The target is the Peptidase A2 domain-containing protein from the Microgenomates group.

Target sequence: MALIFPFEKRTSSIFKEVFRPVAQVFLYSEAKKIWYEIWMIVDTGADYTLLPKHLADRLGIDLNKECQLFKTSGIGGEEKVYLKKNLKVKIGNWARVVPVGFLNKENIPPLLGRQGFLETFEVLFSSNHTINFSVK

Starting nanobody, numbered sequentially along the chain: QLQLQESGPGLVKPSETLSLTCTVSGGFILDFFIYWSWIRQPPGKGLEWIGHIDYEGNTNYNPSLKNRVTISVDTSKNQFSLKLSSVTAADTAVYYCARLLVPKGKYDSRGQGTLVTVSS

A model of the two together, with the target as the first chain:
């Protein structure tokens, strides 16, 4: 059984239109005992899932108690990442426990990464601008 | 499960400001792929779009409502709000908050609706 999402269409000054793979994902809050819906960019270049830091408060995650702080390098320079090793994440009816980095940047979309999540699915990027998830 | 719930006074006097709040549960008000929207249905009429706000705070409003509309977000409460100033009897309607899911281009969640009556 496959779970299918359309790409997000965006305006581009260079290409007029670009299409980005996005997926509906749910994040579990242990503190609140509920699943929170969020849409994420599917990013095969991301080693692990990256979220804006302000989402931690809504999820009831204490960054100082529940995360390990790392510094990482990117094109924009050094970034601080609060790594939570064990967040429950699901897509459709498939749940996983994955590492998640909370990044102190306000205007980034959530990025759905490989470790513990994308690597556990067959993921098809279709020329019809859909992204399809399935398991073997 | 995502839920939207409207709250606010059901009765507003003419010339005053109608003020409503939509509480979002089971989701995040700061979602990059969502437009948070207000729509209304006057008695005996179809649905009328009021406006929306996105993650970055960009708003778009129905031109027929001119500059009477303000939509805002309160991230700490996971809420978004409608203020409609200088109301008249023509503003009596059932008001709904709704979520426009950008990748699909359609509303996929809506509150139960709240009747607001403008009466002297």
């Amino acid at each position: 059984m496959a779970l299918i999402f359309p790409f997000e269409k965006r305006t581009s000054s260079i290409f007029k239109e670009v299409f980005r793979p996005v997926a509906q994902v749910f994040l579990y809050s242990e503190a609140k005992k509920i699943w929170y819906e969020i849409w994420m960019i599917v990013d095969t270049g991301a080693d692990y899932t990256l979220l804006p830091k302000h989402l931690a408060d809504r999820l009831g995650i204490d960054l100082n108690k529940e995360c390990q702080l790392f510094k990482t390098s990117g094109i924009g320079g050094e970034e601080k990442v609060y790594l939570k090793k064990n967040l429950k994440v699901k897509i459709g009816n498939w749940a996983r426990v994955v590492p998640v980095g909370f990044l102190n940047k306000e205007n980034i979309p959530p990025l759905l990464g490989r470790q513990g999540f994308l690597e556990t699915f067959e993921v098809l990027f279709s020329s019809n601008h859909t992204i399809n998830f399935s398991v073997k | 499960q995502l839920q939207l719930q409207e709250s606010g006074p059901g009765l507003v006097k003419p010339s005053e400001t109608l003020s409503l709040t939509c509480t979002v549960s089971g989701g995040f008000i700061l979602d990059f792929f969502i437009y948070w929207s207000w729509i209304r249905q006057p008695p005996g009429k179809g649905l009328e779009w009021i406006g929306h706000i996105d993650y970055e705070g960009n708003t778009n409003y129905n031109p027929s409502l001119k500059n009477r509309v303000t939509i805002s977000v309160d991230t700490s409460k996971n809420q978004f709000s409608l203020k409609l100033s200088s109301v008249t009897a023509a503003d009596t309607a059932v008001y709904y908050c709704a979520r426009l899911l950008v990748p699909k281009g359609k509303y996929d969640s809506r509150g139960q609706g709240t009747l607001v009556t403008v009466s002297s």

All structures and effects described here come from computed predictions, and none from measurement.

The first mutant changes L to F at position 101 in the binder's CDR3, where leucine rests against target W39. In a word, the predicted result is worse. The mutant cannot be placed reliably on the target, so its contacts are unknown. A rigid ring may fit poorly in the space beside that tryptophan. The starting design remains the running best.

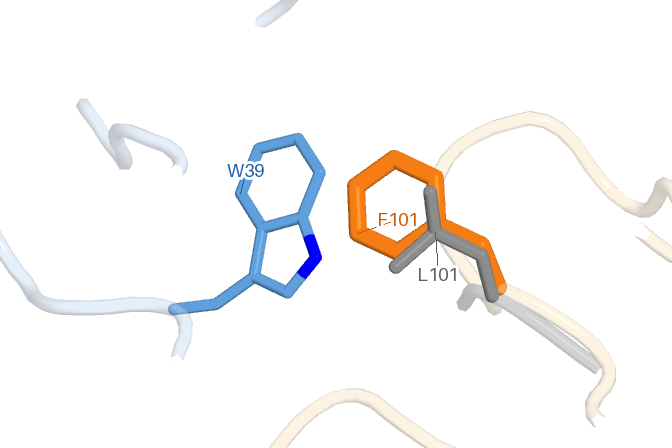
L to F at position 101 beside target W39, with the old side chain in gray, the new one in orange and the target in blue. Dashes in these pictures mark polar contacts in a single prediction; the description keeps to bonds found in a majority of the models.

The second mutant combines F to L at position 28 in CDR1 with R to Y at position 99 in CDR3. Binder F28 lies against target L27, Y36, I38, L55, R58 and L59, while R99 forms a salt bridge with target E37. Following these mutations, predicted binding is greatly reduced. No dependable pose emerges. Poorer filling of a hydrophobic patch and loss of a charge pair are both plausible causes, and this mutant cannot separate them.

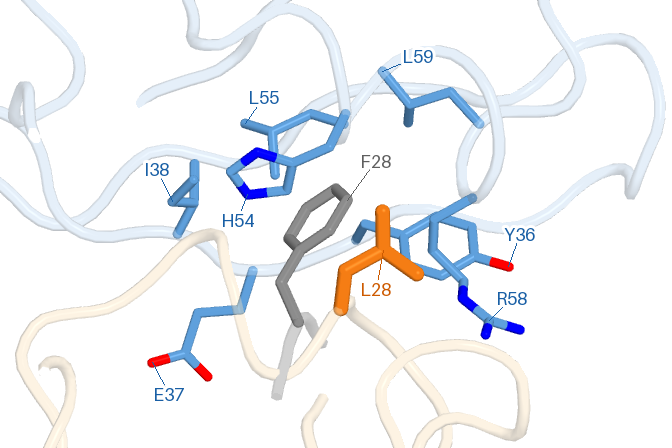
F to L at position 28, laid onto the earlier design's pose, with target Y36, I38, L55, R58 and L59.

The next mutation is K to Y at position 104 in CDR3, where lysine touches target P6. Modelled binding rises sharply. Tyrosine contacts both P6 and W39 of the target, and binder D31 gains packing against target I38 and W39. A flat aromatic side chain probably covers the proline and tryptophan rings better than a flexible, charged one. This mutant becomes the running best.

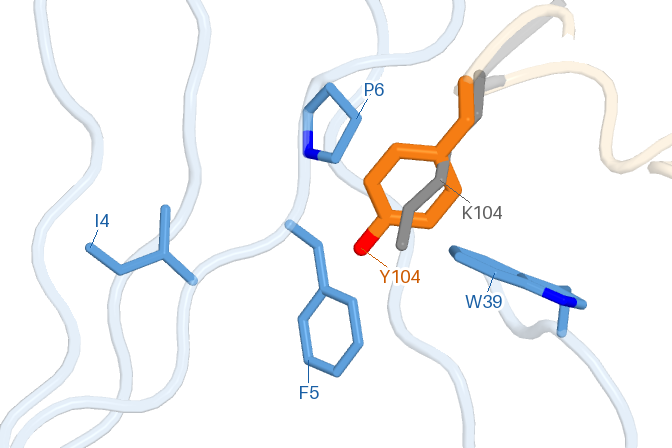
K to Y at position 104, with target I4, F5, P6 and W39.

In CDR1, G to K at position 26 alters a residue whose backbone hydrogen-bonds to the backbone of target E37. Introducing lysine raises the binder's predicted affinity. The backbone bond persists, and the new side chain lies against target I34, which may explain the gain, since much of lysine is hydrocarbon. Target R58 also gains a hydrogen bond with binder N78 and loses one with the backbone of binder S76. K26 is carried forward with Y104.

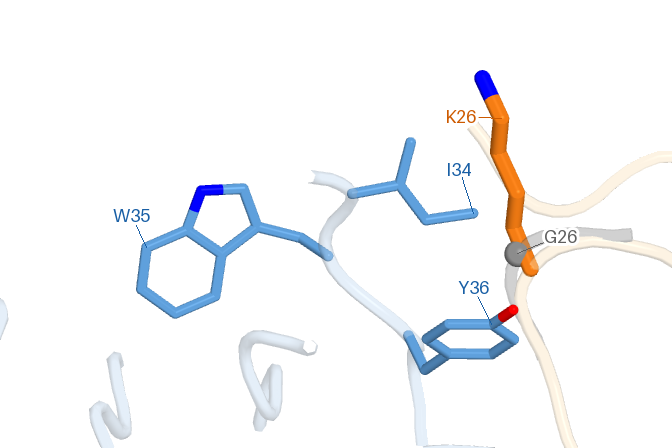
G to K at position 26, with target I34, W35 and Y36.

The fifth mutant changes P to L at position 103, a CDR3 residue in contact with target V22 and W39. In terms of predicted binding, it is far inferior to the running best. Leucine keeps both contacts and adds target E8, while binder F32 loses touch with target N107. These shifts hardly explain so large a drop. Proline may be needed to restrain the shape of the loop.

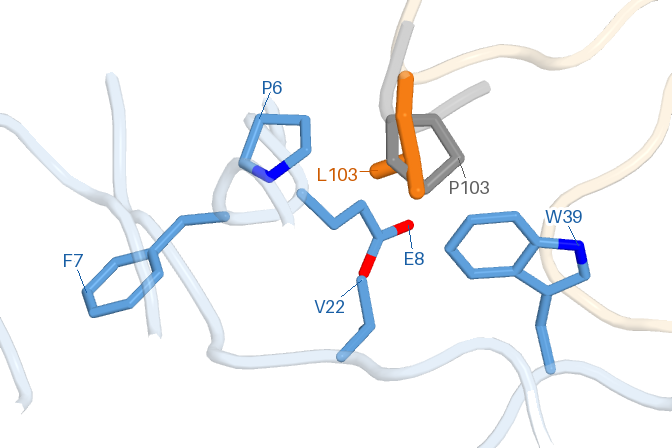
P to L at position 103, with target P6, F7, E8, V22 and W39.

The sixth pairs K to G at position 26 with F to Y at position 32, both in CDR1. Binder K26 touches target I34 and bonds to the backbone of target E37, and F32 sits against the target loop at N107, I108 and P109. According to the prediction, the pair decreases binding. Glycine keeps only the backbone bond, and tyrosine contacts target I108 and P109 without N107. Either lost contact could contribute, and neither mutation is kept.

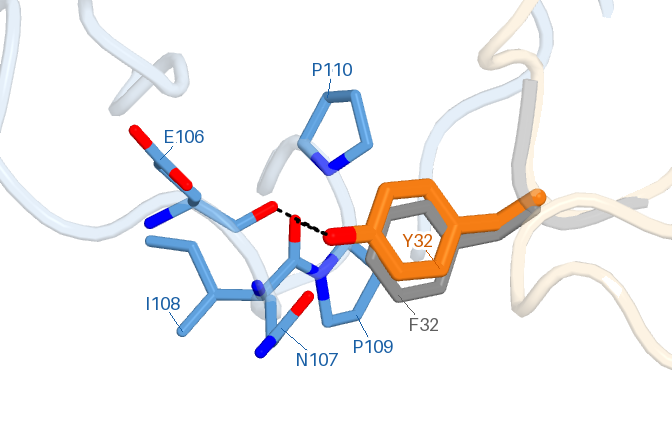
F to Y at position 32 in the double mutant, with target residues E106 to P110.

The seventh makes F to Y at position 32 alone, changing the ring that meets target N107, I108 and P109 while leaving binder K26 in place. The one-word summary of the prediction is worse. The contact with target N107 again disappears, although binder F33 gains one with target P109. The added hydroxyl appears to suit this loop less well than the bare ring, at least in this background.

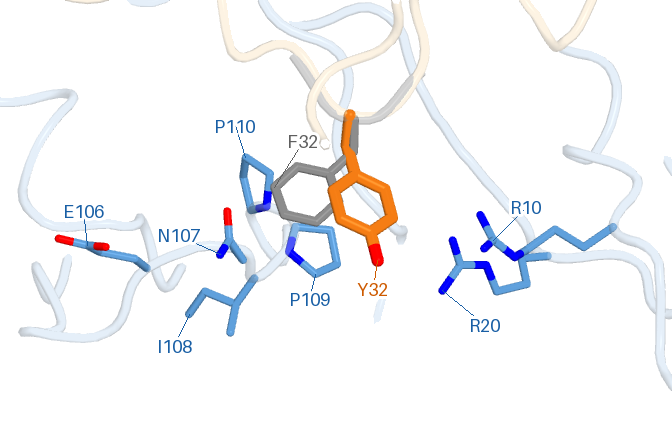
F to Y at position 32, with target R10, R20 and E106 to P110.

Next, F to Y at position 28 accompanies Y to F at position 55 in CDR2. Binder F28 sits among target Y36, E37, I38, L55, R58 and L59, whereas Y55 only grazes target N107. After these mutations, computed binding is much reduced. Y28 retains only target I38 and L55, F55 makes no consistent contact, and binder N78 loses its hydrogen bond to target R58. The lost packing suggests trouble at position 28, but the mutations are not separated here.

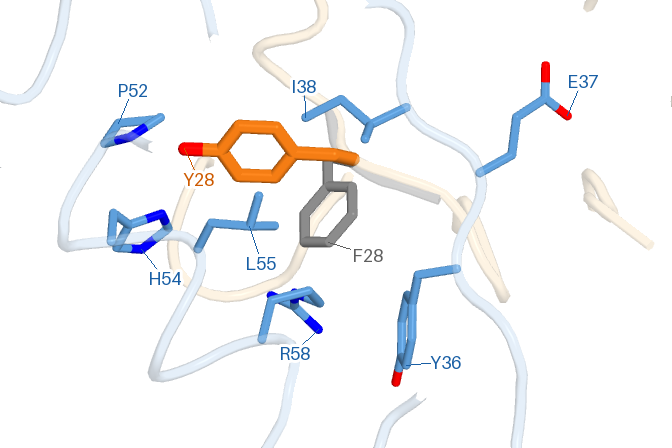
F to Y at position 28, with target Y36, I38, H54, L55 and R58.

The ninth mutant combines F to Y at position 32 with Y to K at position 35, also in CDR1. Binder F32 meets target N107, I108 and P109, and Y35 has no persistent target contact. With both in place, modelled binding rises. Y32 touches target I108 and P109, and K35 likewise finds no steady partner. Elsewhere, the backbone of binder V24 bonds to target R58 while the bond from binder N78 is lost. Binder F33 gains target P109, binder P103 gains target E8, and binder D31 and P103 stop packing against target W39.

Because the position 32 mutation alone is unfavorable on the same background, the gain points to K35. Direct contacts do not explain it, though an effect on loop shape or charge is possible. Both mutations enter the running best.

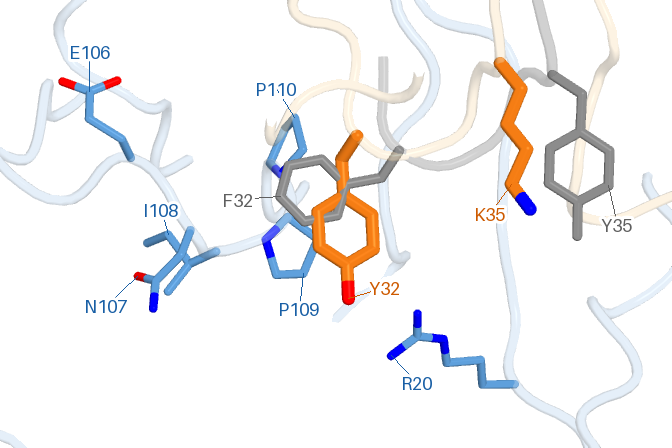
F to Y at position 32 and Y to K at position 35, with target R20 and E106 to P110.

The tenth makes D to E at position 31 in CDR1 and Y to R at position 104. Binder D31 now only brushes target E37, I38 and W39. Y104 lies against target P6, V22 and W39 and hydrogen-bonds to the P6 backbone. Introducing the pair greatly lowers expected affinity. E31 contacts target I38 and bonds to the backbone of target W39, while R104 keeps the tyrosine's contacts except V22. Losing the aromatic ring may matter, but the contacts do not account for the size of the drop.

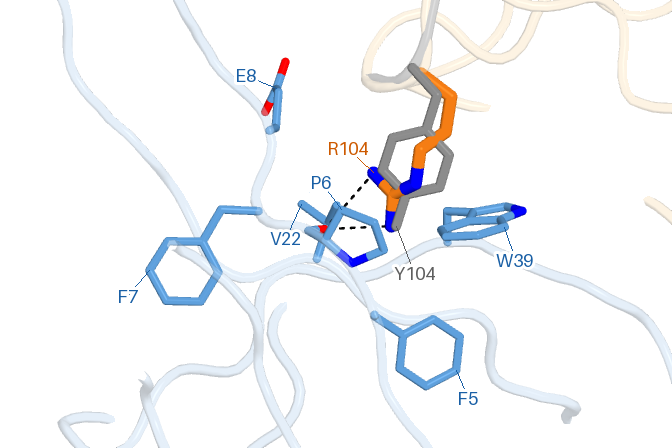
Y to R at position 104, with target P6, E8, V22 and W39.

The eleventh carries F to Y at position 28 alone. In the running best, this phenylalanine contacts target L27, Y36, E37, I38, L55, R58 and L59. For binding, the mutant is predicted to be far inferior. Tyrosine touches and hydrogen-bonds to target H54 but gives up target L27, Y36, E37 and L59, and binder V24 loses its bond to target R58. The largely hydrophobic patch probably cannot accommodate the hydroxyl, so the ring shifts, and the new hydrogen bond does not repay the lost packing.

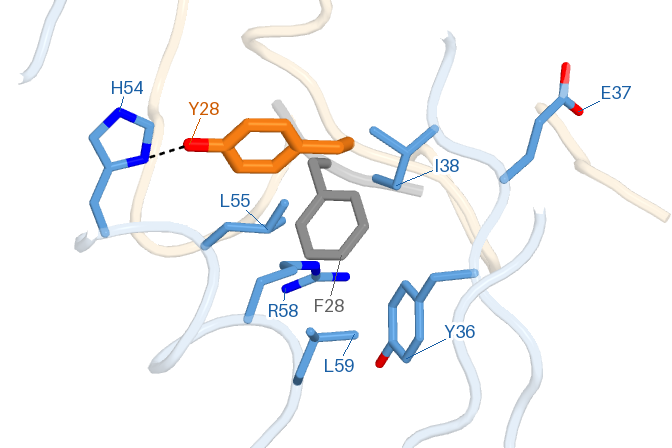
F to Y at position 28, with target Y36, E37, I38, H54, L55, R58 and L59.

The twelfth joins G to Y at position 27 in CDR1 with Y to E at position 104. The backbone of binder G27 bonds to target R58, and Y104 covers target P6, V22 and W39. According to the modelling, these mutations strongly decrease binding. The binder has no reliable placement. Bulk at position 27 could distort the loop leading into F28, and glutamate would bring a charge to a mostly nonpolar surface, but neither effect is isolated.

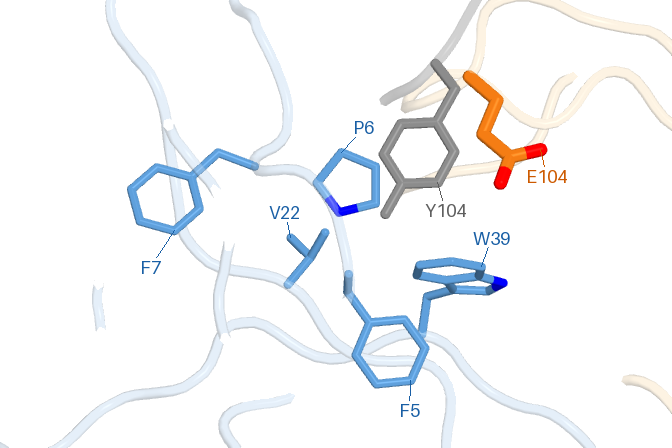
Y to E at position 104, with target F5, P6, F7, V22 and W39.

The thirteenth changes F to Y at position 33, a CDR1 residue that contacts target E8, V22, W39, M40, I41 and P109. Put in a word, predicted binding is worse. Tyrosine keeps all these contacts and adds a hydrogen bond to target E8, while binder Y55 loses its packing against target N107. The contacts offer no clear explanation. Removing water from the hydroxyl may cost more than the new bond returns.

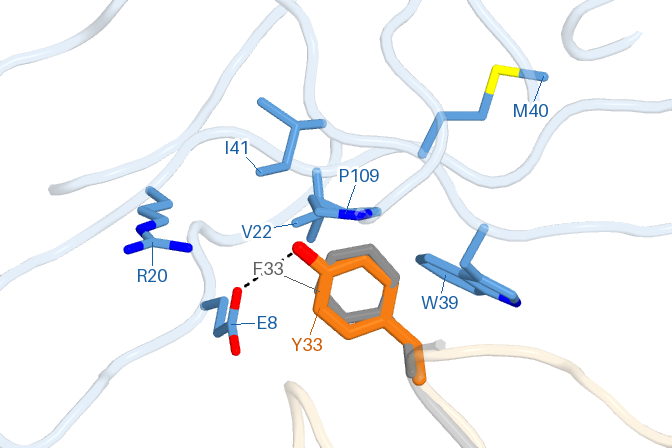
F to Y at position 33, with target E8, V22, W39, M40, I41 and P109.

The fourteenth combines K to G at position 26 with Y to R at position 104, replacing the side chain on target I34 and the ring on target P6, V22 and W39. Following the two mutations, predicted binding is reduced. The hydrogen bonds at both positions survive, but contacts with target I34 and V22 are lost, and both losses may contribute. Target R58 also switches its backbone partners from binder V24 and G27 to T75 and S76. The drop is milder than when R104 accompanies E31, hinting that E31 has a cost of its own.

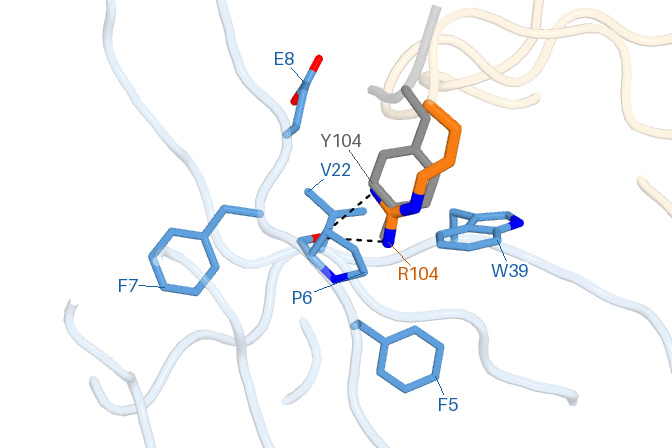
Y to R at position 104, with target F5, P6, F7, E8, V22 and W39.

The fifteenth makes L to Y at position 101 and Y to F at position 104. Both original residues touch target W39, and Y104 also contacts target V22 and P6, bonding to the latter's backbone. In computed binding, this mutant falls far below the running best. Y101 still meets target W39, but F104 loses the hydrogen bond, and both F104 and binder P103 lose target V22. An aromatic ring at position 101 may crowd the loop, which would agree with the earlier phenylalanine result there.

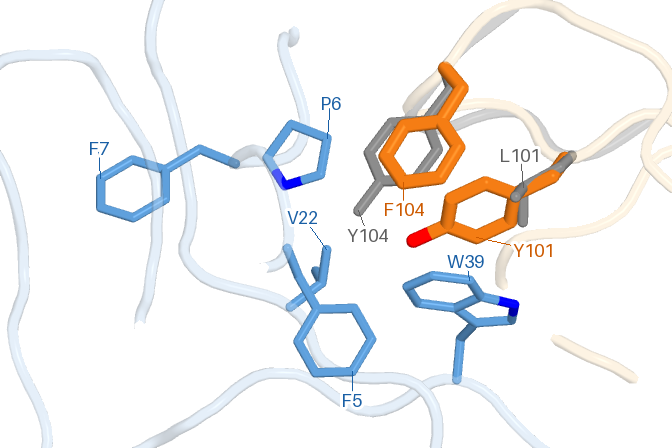
L to Y at position 101 and Y to F at position 104, with target P6, V22 and W39.

The sixteenth changes E to D at position 56 in CDR2, where glutamate makes only glancing contact with target N107. Introducing aspartate keeps predicted affinity about the same. The contact remains marginal, so shortening the side chain while keeping its charge probably matters little at this edge of the interface. The running best retains E56.

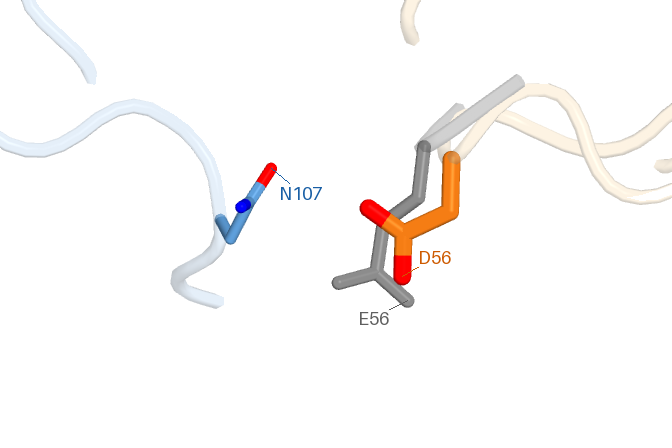
E to D at position 56, with target N107.

The seventeenth makes Y to F at position 104 alone, at the residue that bonds to the backbone of target P6 and rests on P6, V22 and W39. According to the prediction, the mutation decreases binding. Phenylalanine keeps the packing but lacks the hydrogen bond, and binder P103 loses target V22. The hydroxyl therefore seems to help seat the loop. The drop is smaller than when Y101 is also present, which suggests that Y101 adds a separate penalty.

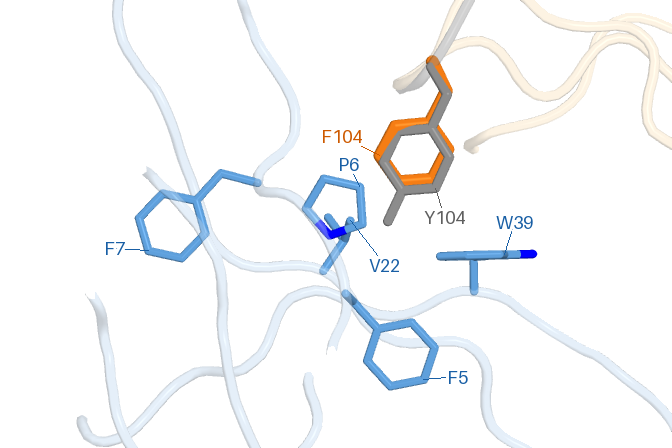
Y to F at position 104, with target F5, P6, F7, V22 and W39.

The best design overall carries G to K at position 26, F to Y at position 32, Y to K at position 35 and K to Y at position 104. It is predicted to bind far better than the starting nanobody, and its interface is modelled with confidence.

Final sequence: QLQLQESGPGLVKPSETLSLTCTVSKGFILDYFIKWSWIRQPPGKGLEWIGHIDYEGNTNYNPSLKNRVTISVDTSKNQFSLKLSSVTAADTAVYYCARLLVPYGKYDSRGQGTLVTVSS

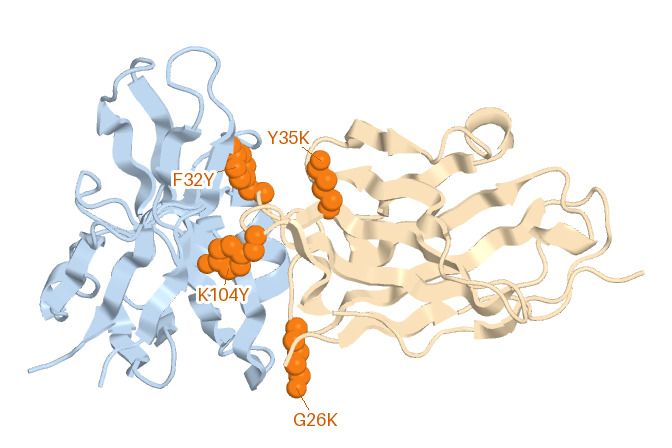
The whole final complex, with the target in pale blue, the binder in pale orange and the side chains that differ from the start as orange spheres.

Against this target, the predictions favor a binder that covers two largely hydrophobic surfaces with CDR1 and CDR3. One lies between the target strand bearing Y36 and I38 and the helix bearing L55, R58 and L59, and it strongly prefers phenylalanine to tyrosine at binder position 28. The other surrounds target P6, V22 and W39. It is best served by phenylalanine at binder position 33, leucine at 101, proline at 103 and tyrosine at 104, whose ring supplies packing and whose hydroxyl reaches the target backbone.

Around these surfaces, the predictions favor lysine at binder position 26, against target I34, and lysine at 35, which appears to act indirectly. Binder Y32 is part of a gain only alongside K35. The best design also keeps the salt bridge from binder R99 to target E37 and backbone hydrogen bonds with target E37 and R58, although no mutant tests these alone. The predictions disfavor hydroxyls at binder positions 28 and 33, even when they form new hydrogen bonds, as well as aromatic rings at 101 and leucine at 103. No design with a charged residue at 104 is predicted to match its tyrosine-bearing comparator.